# Antibody Fv design against a Micrococcaceae DNA modification methylase

A leucine in the next-to-last position of the target chain sits at the centre of this site, surrounded by side chains from both halves of the starting antibody Fv. The target is a DNA modification methylase from Micrococcaceae, possibly just one domain of it. All structures and binding changes described here are computed predictions rather than experimental observations.

Target sequence: MLAACSGAPEEDTYAIANGVNAEVGGIEVRSLLVVSAAESEPGRVLGTLFNRSQEPVEVTIADPDDKVSVAVKGDSSHEFDTNPAILESVEDIPGSRVTLTISAGPDSQELQVPVLDGTLEAYRPYLPLR

Starting Fv: VH: QVQLQESGPGLVKPSETLSLTCTVSGFSVSKYDWHWVRQAPGKGLEWLGVILPGGETGYNTPFTSRLTISVDTSKNQFSLKLSSVTAADTAVYYCARIEDYSFDHWGQGTLVTVSS VL: EIVLTQSPDFQSVTPKEKVTITCRASQSVSNYLHWYQQKPDQSPKLLIKHASQSVSGIPSRFSGSGSGTDFTLTINSLEAEDAATYYCQQTVGLPLTFGQGTKLEIK

Backbone model:
């Protein structure tokens, strides 16, 4: 970065790269994040779930007060950008992280998932209403 | 009884700014998402934009450069300004409230005609 | 942008018959799909929310079904007062979008 050419114009690339990756049971979680307007507002889940097993798996994404569930067919994926899941109230403010429990059958894991708001154009279409 | 009432000029000249106000009765303007929807004569419903309780806005793509939605909490009102209007902006304009993800209340609508 | 395509655009119907109107979304809207009725010179009126949930004050002959991309509004025994234009609408993502509308007339 200290190269004489200086870096590219200051563009914030964090939003593109900020999602959380994990594996829970036979489910690979990629680029998981949440879009919400403010503290205690609905949160739209984004990212992709990959089911590497041959059996359908019900995946639950939960915070202390709310959860969403999705069935992912065997050897398949689920993309949240075109298959919406909305948590009804996300207590953490945009710019912070929310603790979500991801469950896949008997396996579960807590993840610290970034919360973004709709001020960035790329995420504005996903901003949930109340 | 919750009510929404649009008000503003019914006739606007081309290139000028269309300005409408929605007066909210029966509940606080600060607690809900507030929307503007329009319907050109004989046409379907077109969503224009929203303002959220915290002041964040979202506008439909064709209107991002011309549309402003704002709230006046002291008057319990929210409003629409649409700049640089043409005849294509002639429509009935509705204000509406979302609750539980659906439009549960609508104003009666006001026709705005854009003509010389 | 999520496009909602209704079918049919227009239907002339005999009273007491069952009417079905469909709405297809260009991508999943989960159950964030709602139905509205609009009579001439009136504001739209919410009929069904979240694909299939009833709304207080709406006659029980109106029902909705579907999830994801394919939705149906059903009027089980059409009455003369049901002559109107019907719209589906999604609220899963911005911009919010409406179907093009289905106009029902009474024969």
């Amino acid at each position: 970065m200290l190269a004489a050419c200086s870096g590219a114009p200051e563009e914030d690339t964090y939003a593109i790269a900020n999602g959380v990756n994990a594996e829970v049971g036979g489910i690979e979680v990629r680029s998981l994040l949440v879009v919400s307007a403010a503290e205690s507002e609905p949160g739209r889940v984004l990212g992709t779930l990959f089911n590497r097993s041959q059996e359908p798996v019900e995946v639950t994404i939960a915070d202390p007060d709310d959860k969403v569930s999705v069935a992912v067919k065997g050897d398949s994926s689920h993309e949240f950008d075109t298959n919406p899941a909305i948590l009804e109230s996300v207590e953490d403010i945009p710019g912070s992280r929310v603790t979500l429990t991801i469950s896949a059958g008997p396996d579960s894991q807590e993840l610290q998932v970034p919360v973004l708001d709709g001020t960035l154009e790329a995420y504005r279409p996903y901003l949930p209403l109340r | 009884q919750v009510q929404l009432q649009e008000s503003g000029p019914g006739l606007v000249k081309p290139s000028e700014t269309l300005s409408l106000t929605c007066t909210v009765s029966g509940f606080s303007v600060s607690k809900y998402d507030w929307h503007w929807v329009r319907q050109a004569p004989g046409k379907g419903l077109e969503w224009l934009g929203v303002i959220l309780p915290g002041g964040e806005t979202g506008y439909n793509t064709p209107f991002t450069s011309r549309l402003t939605i704002s709230v006046d909490t002291s008057k319990n009102q929210f409003s629409l300004k649409l700049s640089s209007v043409t005849a294509a902006d002639t429509a009935v304009y509705y204000c509406a409230r979302i609750e539980d993800y659906s439009f549960d209340h609508w104003g009666q609508g006001t026709l705005v005609t854009v003509s010389s | 942008e999520i496009v909602l395509t209704q079918s049919p655009d227009f239907q002339s119907v005999t009273p007491k018959e069952k009417v079905t109107i469909t709405c297809r979304a260009s991508q999943s809207v989960s159950n964030y799909l709602h139905w509205y009725q609009q009579k001439p010179d009136q504001s739209p009126k919410l009929l069904i929310k979240h694909a299939s949930q009833s709304v207080s004050g709406i006659p029980s002959r109106f029902s909705g079904s579907g999830s994801g991309t394919d939705f149906t509004l059903t009027i089980n025994s059409l009455e003369a007062e049901d002559a109107a234009t019907y719209y589906c609408q999604q609220t899963v993502g911005l911009p919010l979008t409406f179907g093009q509308g289905t106009k029902l007339e009474i024969k």

The prefixes H: and L: mark the antibody's heavy and light chains, and target residues have no prefix. Numbering is sequential along each chain and follows no antibody scheme.

At the start, that leucine, L129, lies against H:H35, H:Y101, L:L94 and L:L96. Beside it, R130 meets H:D33 and H:Y101, while L127 faces CDR-H2. The light chain also reaches R44, P84, I86 and P125. The starting Fv is the first lead, and each trial is built on and compared with the current lead.

Trial 1. L:L94E makes a far poorer predicted binder. In the current lead, this CDR-L3 leucine rests against L129 and forms a backbone-to-backbone hydrogen bond with P125. The variant cannot be placed reliably on the target, so its contacts are unknown, but a charged group beside the nonpolar L129 is a plausible cost.

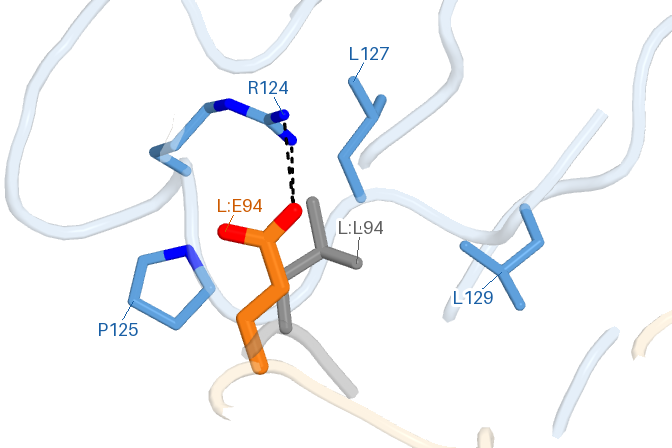
L:L94E near R124, P125, L127 and L129, with the old side chain gray, the new one orange and target residues blue. Each close-up shows one of several predicted models, with close polar atoms joined by dashes; the discussion ignores those that don't recur across predictions.

Trial 2. With H:E56R/H:Y101E, predicted affinity is far lower. H:E56 in CDR-H2 had contacted L127 and hydrogen-bonded to the G118 backbone. H:Y101 in CDR-H3 had covered I86, L129 and R130 and bonded to the L129 backbone. No dependable binding pose emerges. Losing the aromatic ring is a likely cause, though the charge reversal at H:56 may contribute.

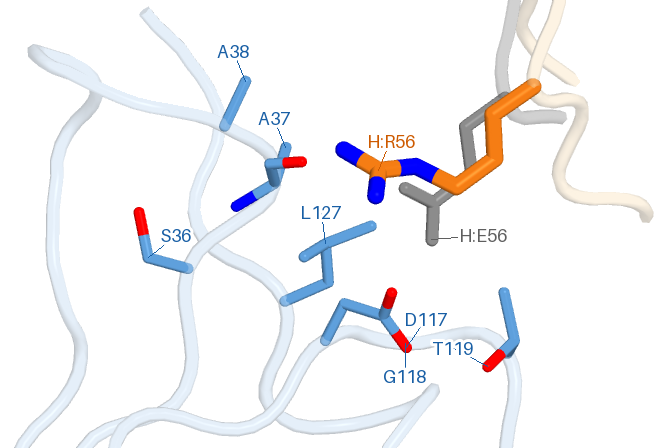
H:E56R near D117, G118 and L127, with the variant laid onto the earlier design's pose.

Trial 3. L:G93Q comes out ahead in the prediction and becomes the current lead. The CDR-L3 glycine only grazed P125, whereas glutamine reaches out to hydrogen-bond with R44 on a target strand. An amide oxygen is a good partner for arginine, which may explain the gain. Elsewhere, H:I98 settles against L129 and H:E56 loses its bond to G118.

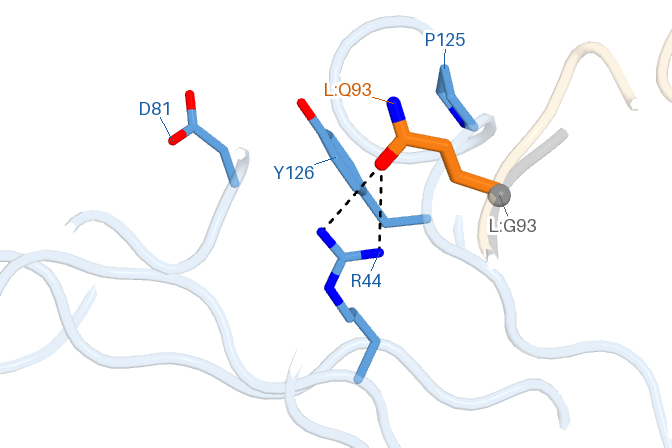
L:G93Q with R44, D81, P125 and Y126.

Trial 4. H:T57V/H:Y101D is predicted to bind far worse. In the current lead, the tyrosine lies against P42 and L129 and hydrogen-bonds to the backbones of L129 and R130. Aspartate scarcely reaches L129. H:V57 gains a backbone hydrogen bond to R124, but that evidently does not compensate. As in trial 2, the likely problem is an acid replacing a large ring on a nonpolar surface.

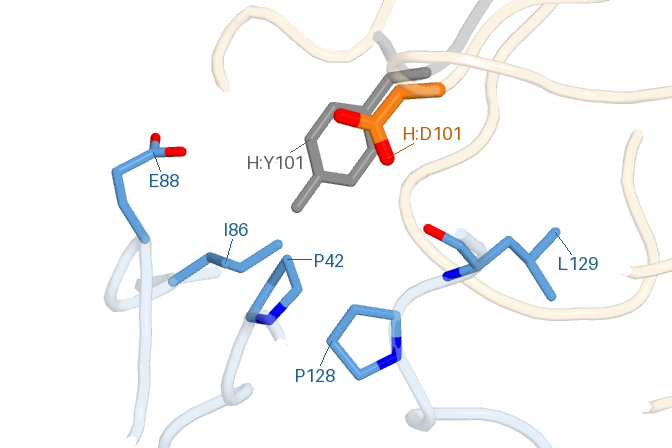
H:Y101D with P42, I86, E88, P128 and L129.

Trial 5. H:T57D leaves predicted affinity about the same and is not kept. Threonine and aspartate both merely brush R124, which suggests that this CDR-H2 side chain lies at the margin of the site. Added contacts of H:E56 with L127 and H:Y101 with R130 bring no clear benefit.

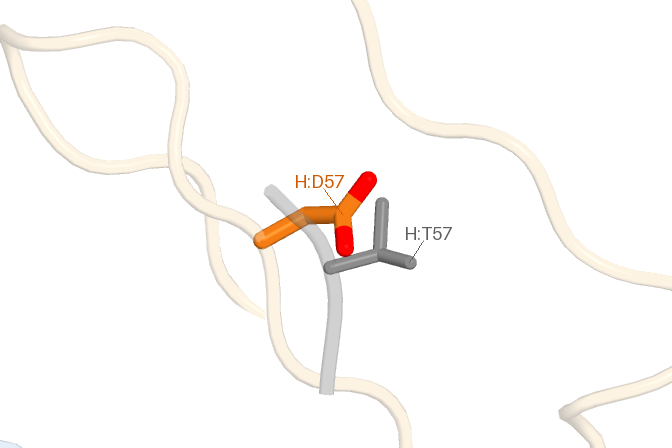
H:T57D, with no target residue close enough to be drawn.

Trial 6. H:L52Y/H:E99D is a better predicted binder, and both changes carry forward. The CDR-H2 leucine contacted only L127. Tyrosine spans A37, L127 and L129 and hydrogen-bonds to the L127 backbone. H:99 stays at the fringe of R130 with either acid, so the tyrosine is the likelier contributor, though it is not tested alone. Nearby, H:K31 gains a backbone hydrogen bond to R130, H:D33 meets L129, and H:Y101 meets R130.

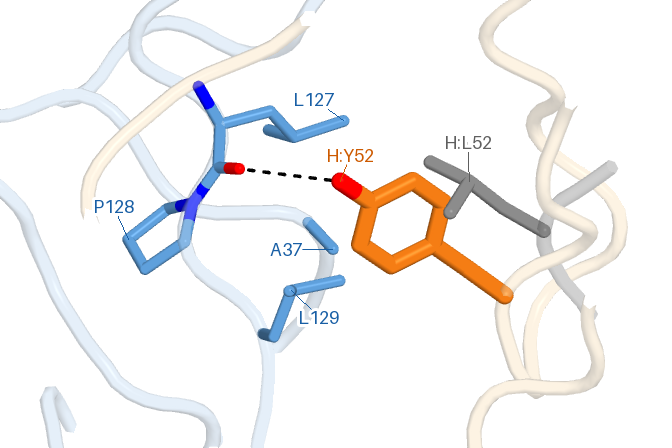
H:L52Y with A37, L127, P128 and L129.

Trial 7. L:V92A/L:L96N falls far behind in the prediction. Alanine keeps the valine's contact with P84, but asparagine largely gives up the leucine's contact with L129. The H:K31 bond to R130 and the H:D33 contact with L129 also disappear. A polar amide probably makes a poor lining for the pocket around L129.

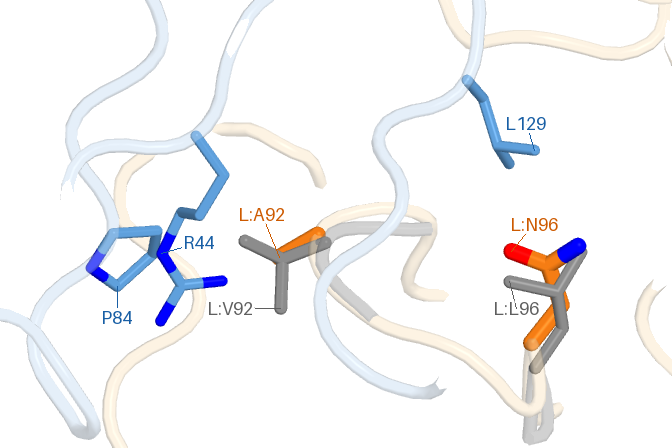
L:V92A/L:L96N with R44, P84 and L129.

Trial 8. Predicted affinity is lower for H:I98L/L:L96G. Leucine at H:98 in CDR-H3 still touches L129, while glycine at L:96 makes no lasting contact. L:L94 now reaches L129, but H:D33 no longer does. Removing one wall of the pocket is the likely cost, consistent with trial 7.

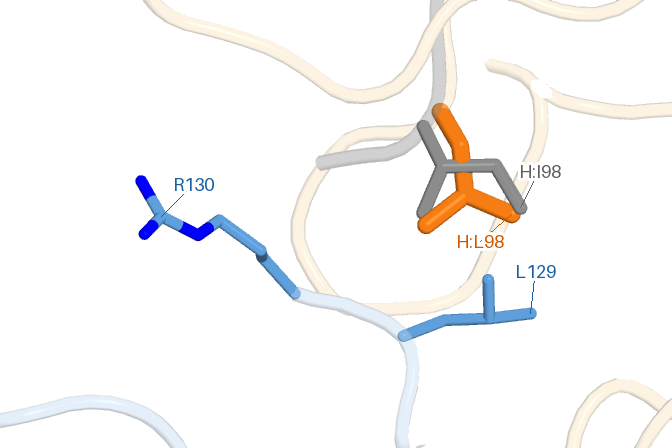
H:I98L with L129 and R130.

Trial 9. L:Q93M/L:L94Y gives a far poorer predicted binder. In the current lead, L:Q93 rests on Y126, and L:L94 holds P125 through both packing and a backbone hydrogen bond. The variant has no trustworthy pose, so contacts cannot show which change is responsible.

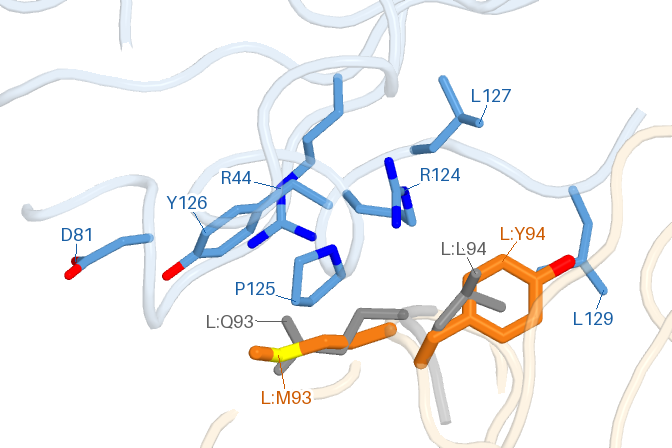
L:Q93M/L:L94Y with target residues including R44, P125, Y126 and L129.

Trial 10. L:Q27A/L:S30G is predicted to bind worse. Both CDR-L1 residues were peripheral, L:Q27 near D81 and T82, and L:S30 near P84. Alanine makes no steady contact, and glycine only skims T82. Farther away, H:H35 and H:Y52 lose L129 and H:Y101 loses R130, while other residues gain contacts with E41, P84 and R130. The Fv may be shifting on the target, since the local contacts explain little.

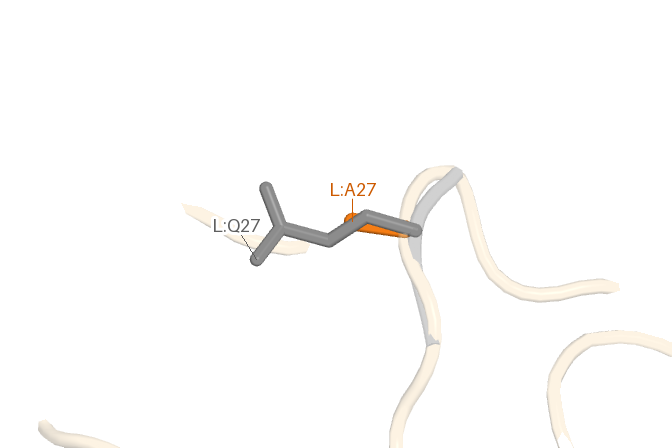
L:Q27A, with the old binder laid onto the new pose and no target residue close enough to be drawn.

Trial 11. For L:V92W/L:Q93W, predicted affinity is far lower. Valine and glutamine had fitted against P84 and Y126, respectively, and the variant cannot be positioned with confidence. Two adjacent tryptophans may be too bulky for this stretch of CDR-L3.

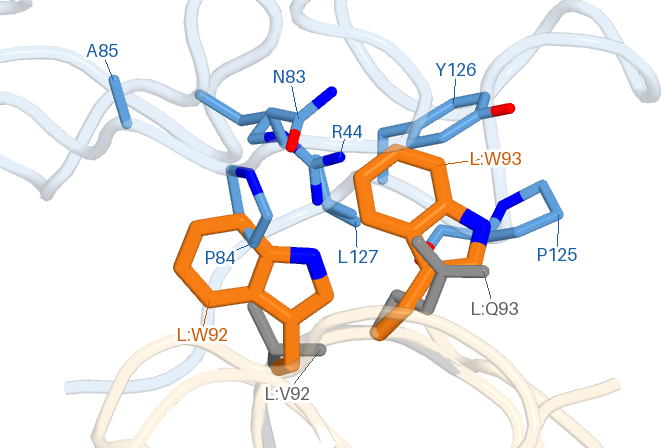
L:V92W/L:Q93W near R44, P84 and Y126, with the variant laid onto the earlier design's pose.

Trial 12. H:H35Y/H:Y52N comes out far behind in the prediction. Asparagine keeps none of the tyrosine's contacts with A37, L127 and L129. In CDR-H1, the new tyrosine hardly meets L129, where histidine had fitted closely. H:D33 loses its contact with L129 and its bond to R130, and H:K31 also releases R130. A new hydrogen bond from L:Y32 to E88 apparently cannot offset the disrupted pocket.

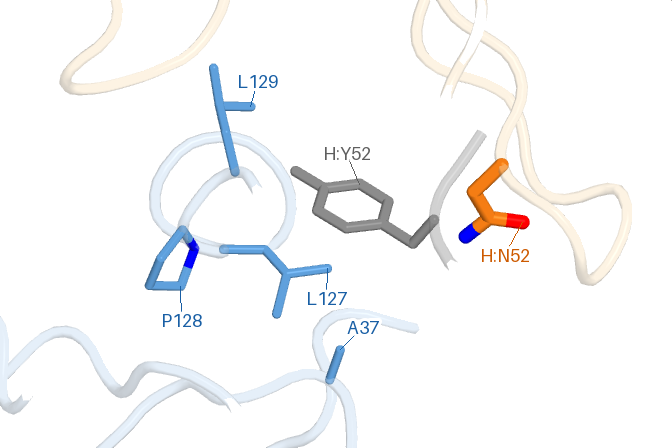
H:Y52N with A37, L127, P128 and L129.

Trial 13. H:E56M/L:L94Y is a poorer predicted binder. Methionine removes a negative charge close to D117, and the tyrosine keeps both interactions with P125 while adding contact with L129. These look favorable locally, but H:D33 and H:H35 lose L129, and H:D33 loses its bond to the R130 backbone. The larger ring may ease the target's tail away from CDR-H1.

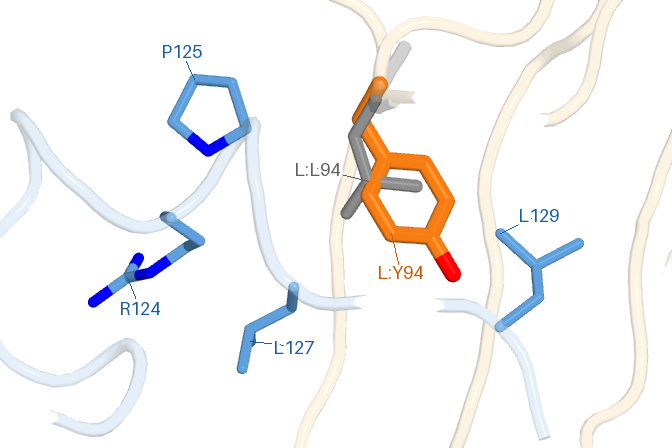
L:L94Y with R124, P125, L127 and L129.

Trial 14. L:Q93F/L:L94Q is predicted to bind far worse. Phenylalanine keeps Y126 and adds D81 and T82, while glutamine preserves the interactions with P125. New contacts also form with A37, N83 and P128. However, H:H35 loses L129, H:Y52 loses its bond to L127, and H:K31 loses its bond to R130. Extra contact at the rim seems a poor trade for a looser hold on the tail.

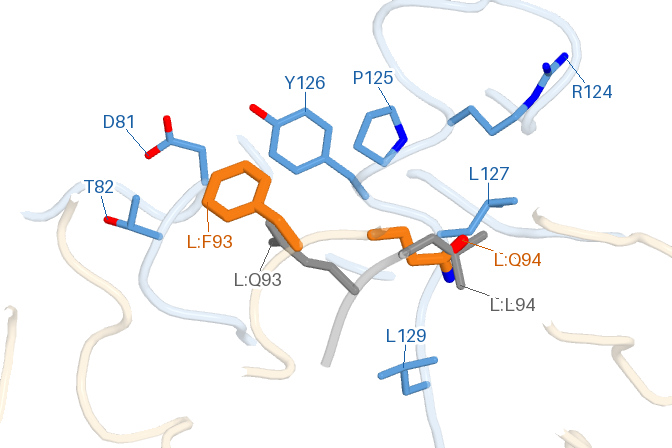
L:Q93F/L:L94Q with target residues including D81, T82, P125 and Y126.

Trial 15. Predicted affinity is higher with H:P53R/H:I98T, which becomes the current lead. The CDR-H2 proline only grazed R130. Arginine forms a salt bridge with E41 and lies against R130 despite their like charges. Threonine maintains the isoleucine's contact with L129, and the H:K31 bond to R130 is lost. The salt bridge is the most plausible source of the gain, but the two changes are not separated.

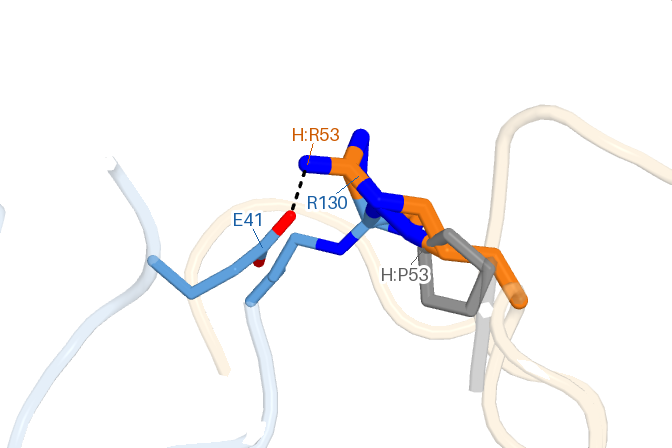
H:P53R with E41 and R130.

Trial 16. L:S28W/L:L94E ends up far behind in the prediction. Tryptophan rests on P84, which the CDR-L1 serine only brushed. Glutamate keeps the interactions with P125 and adds a salt bridge to R124, while L:Q27 loses T82. These contacts do not explain so large a drop. Since L:L94E alone also fares badly in trial 1, the cost of partly burying its charge is a reasonable suspect.

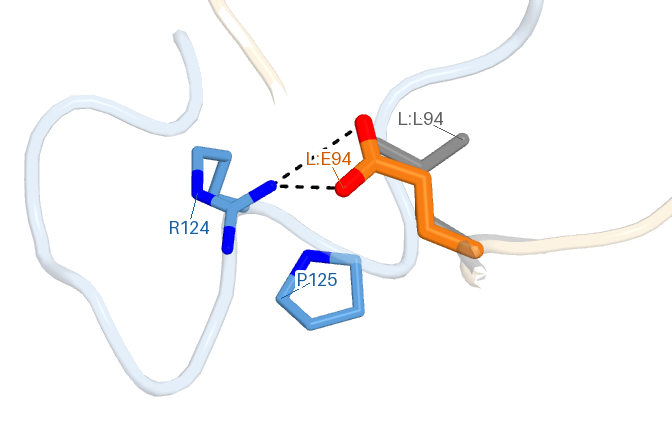
L:L94E with R124 and P125.

## Final design

The best design is the lead from trial 15, carrying H:L52Y/H:P53R/H:I98T/H:E99D/L:G93Q. It is predicted to bind far better than the starting Fv, and its interface is modelled with confidence.

Final Fv: VH: QVQLQESGPGLVKPSETLSLTCTVSGFSVSKYDWHWVRQAPGKGLEWLGVIYRGGETGYNTPFTSRLTISVDTSKNQFSLKLSSVTAADTAVYYCARTDDYSFDHWGQGTLVTVSS VL: EIVLTQSPDFQSVTPKEKVTITCRASQSVSNYLHWYQQKPDQSPKLLIKHASQSVSGIPSRFSGSGSGTDFTLTINSLEAEDAATYYCQQTVQLPLTFGQGTKLEIK

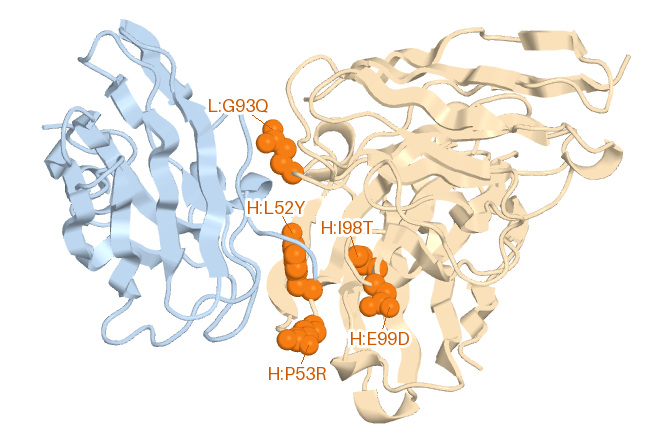
The whole final complex, with the target pale blue, the binder pale orange and side chains that differ from the start as orange spheres.

## What the target wants from a binder

The predictions favor a close fit around L129, supplied by H:D33, H:H35, H:Y52, H:T98, H:Y101, L:T91 and L:L96. Tyrosines suit H:52 and H:101, where they cover nonpolar surface and hydrogen-bond to the backbone of the target's tail. Histidine at H:35 and leucine at L:96 are worth keeping, while H:98 maintains contact as isoleucine, leucine or threonine. Most of these preferences are inferred from paired changes.

Around that pocket, the predictions favor matched polar partners: an acid at H:33 for R130, arginine at H:53 for E41, and glutamine at L:93 for R44. Only the last is a gain isolated by a single change. On either side of it, medium-sized nonpolar side chains at L:92 and L:94 fit against P84 and P125.

The predictions disfavor acids at H:101, asparagine or glycine at L:96, and added aromatic bulk across L:92 to L:94. Every variant that replaces L:L94, whether with glutamate, glutamine or tyrosine, is a poorer predicted binder. New contacts at the rim do not pay off when the hold on L127, L129 and R130 loosens.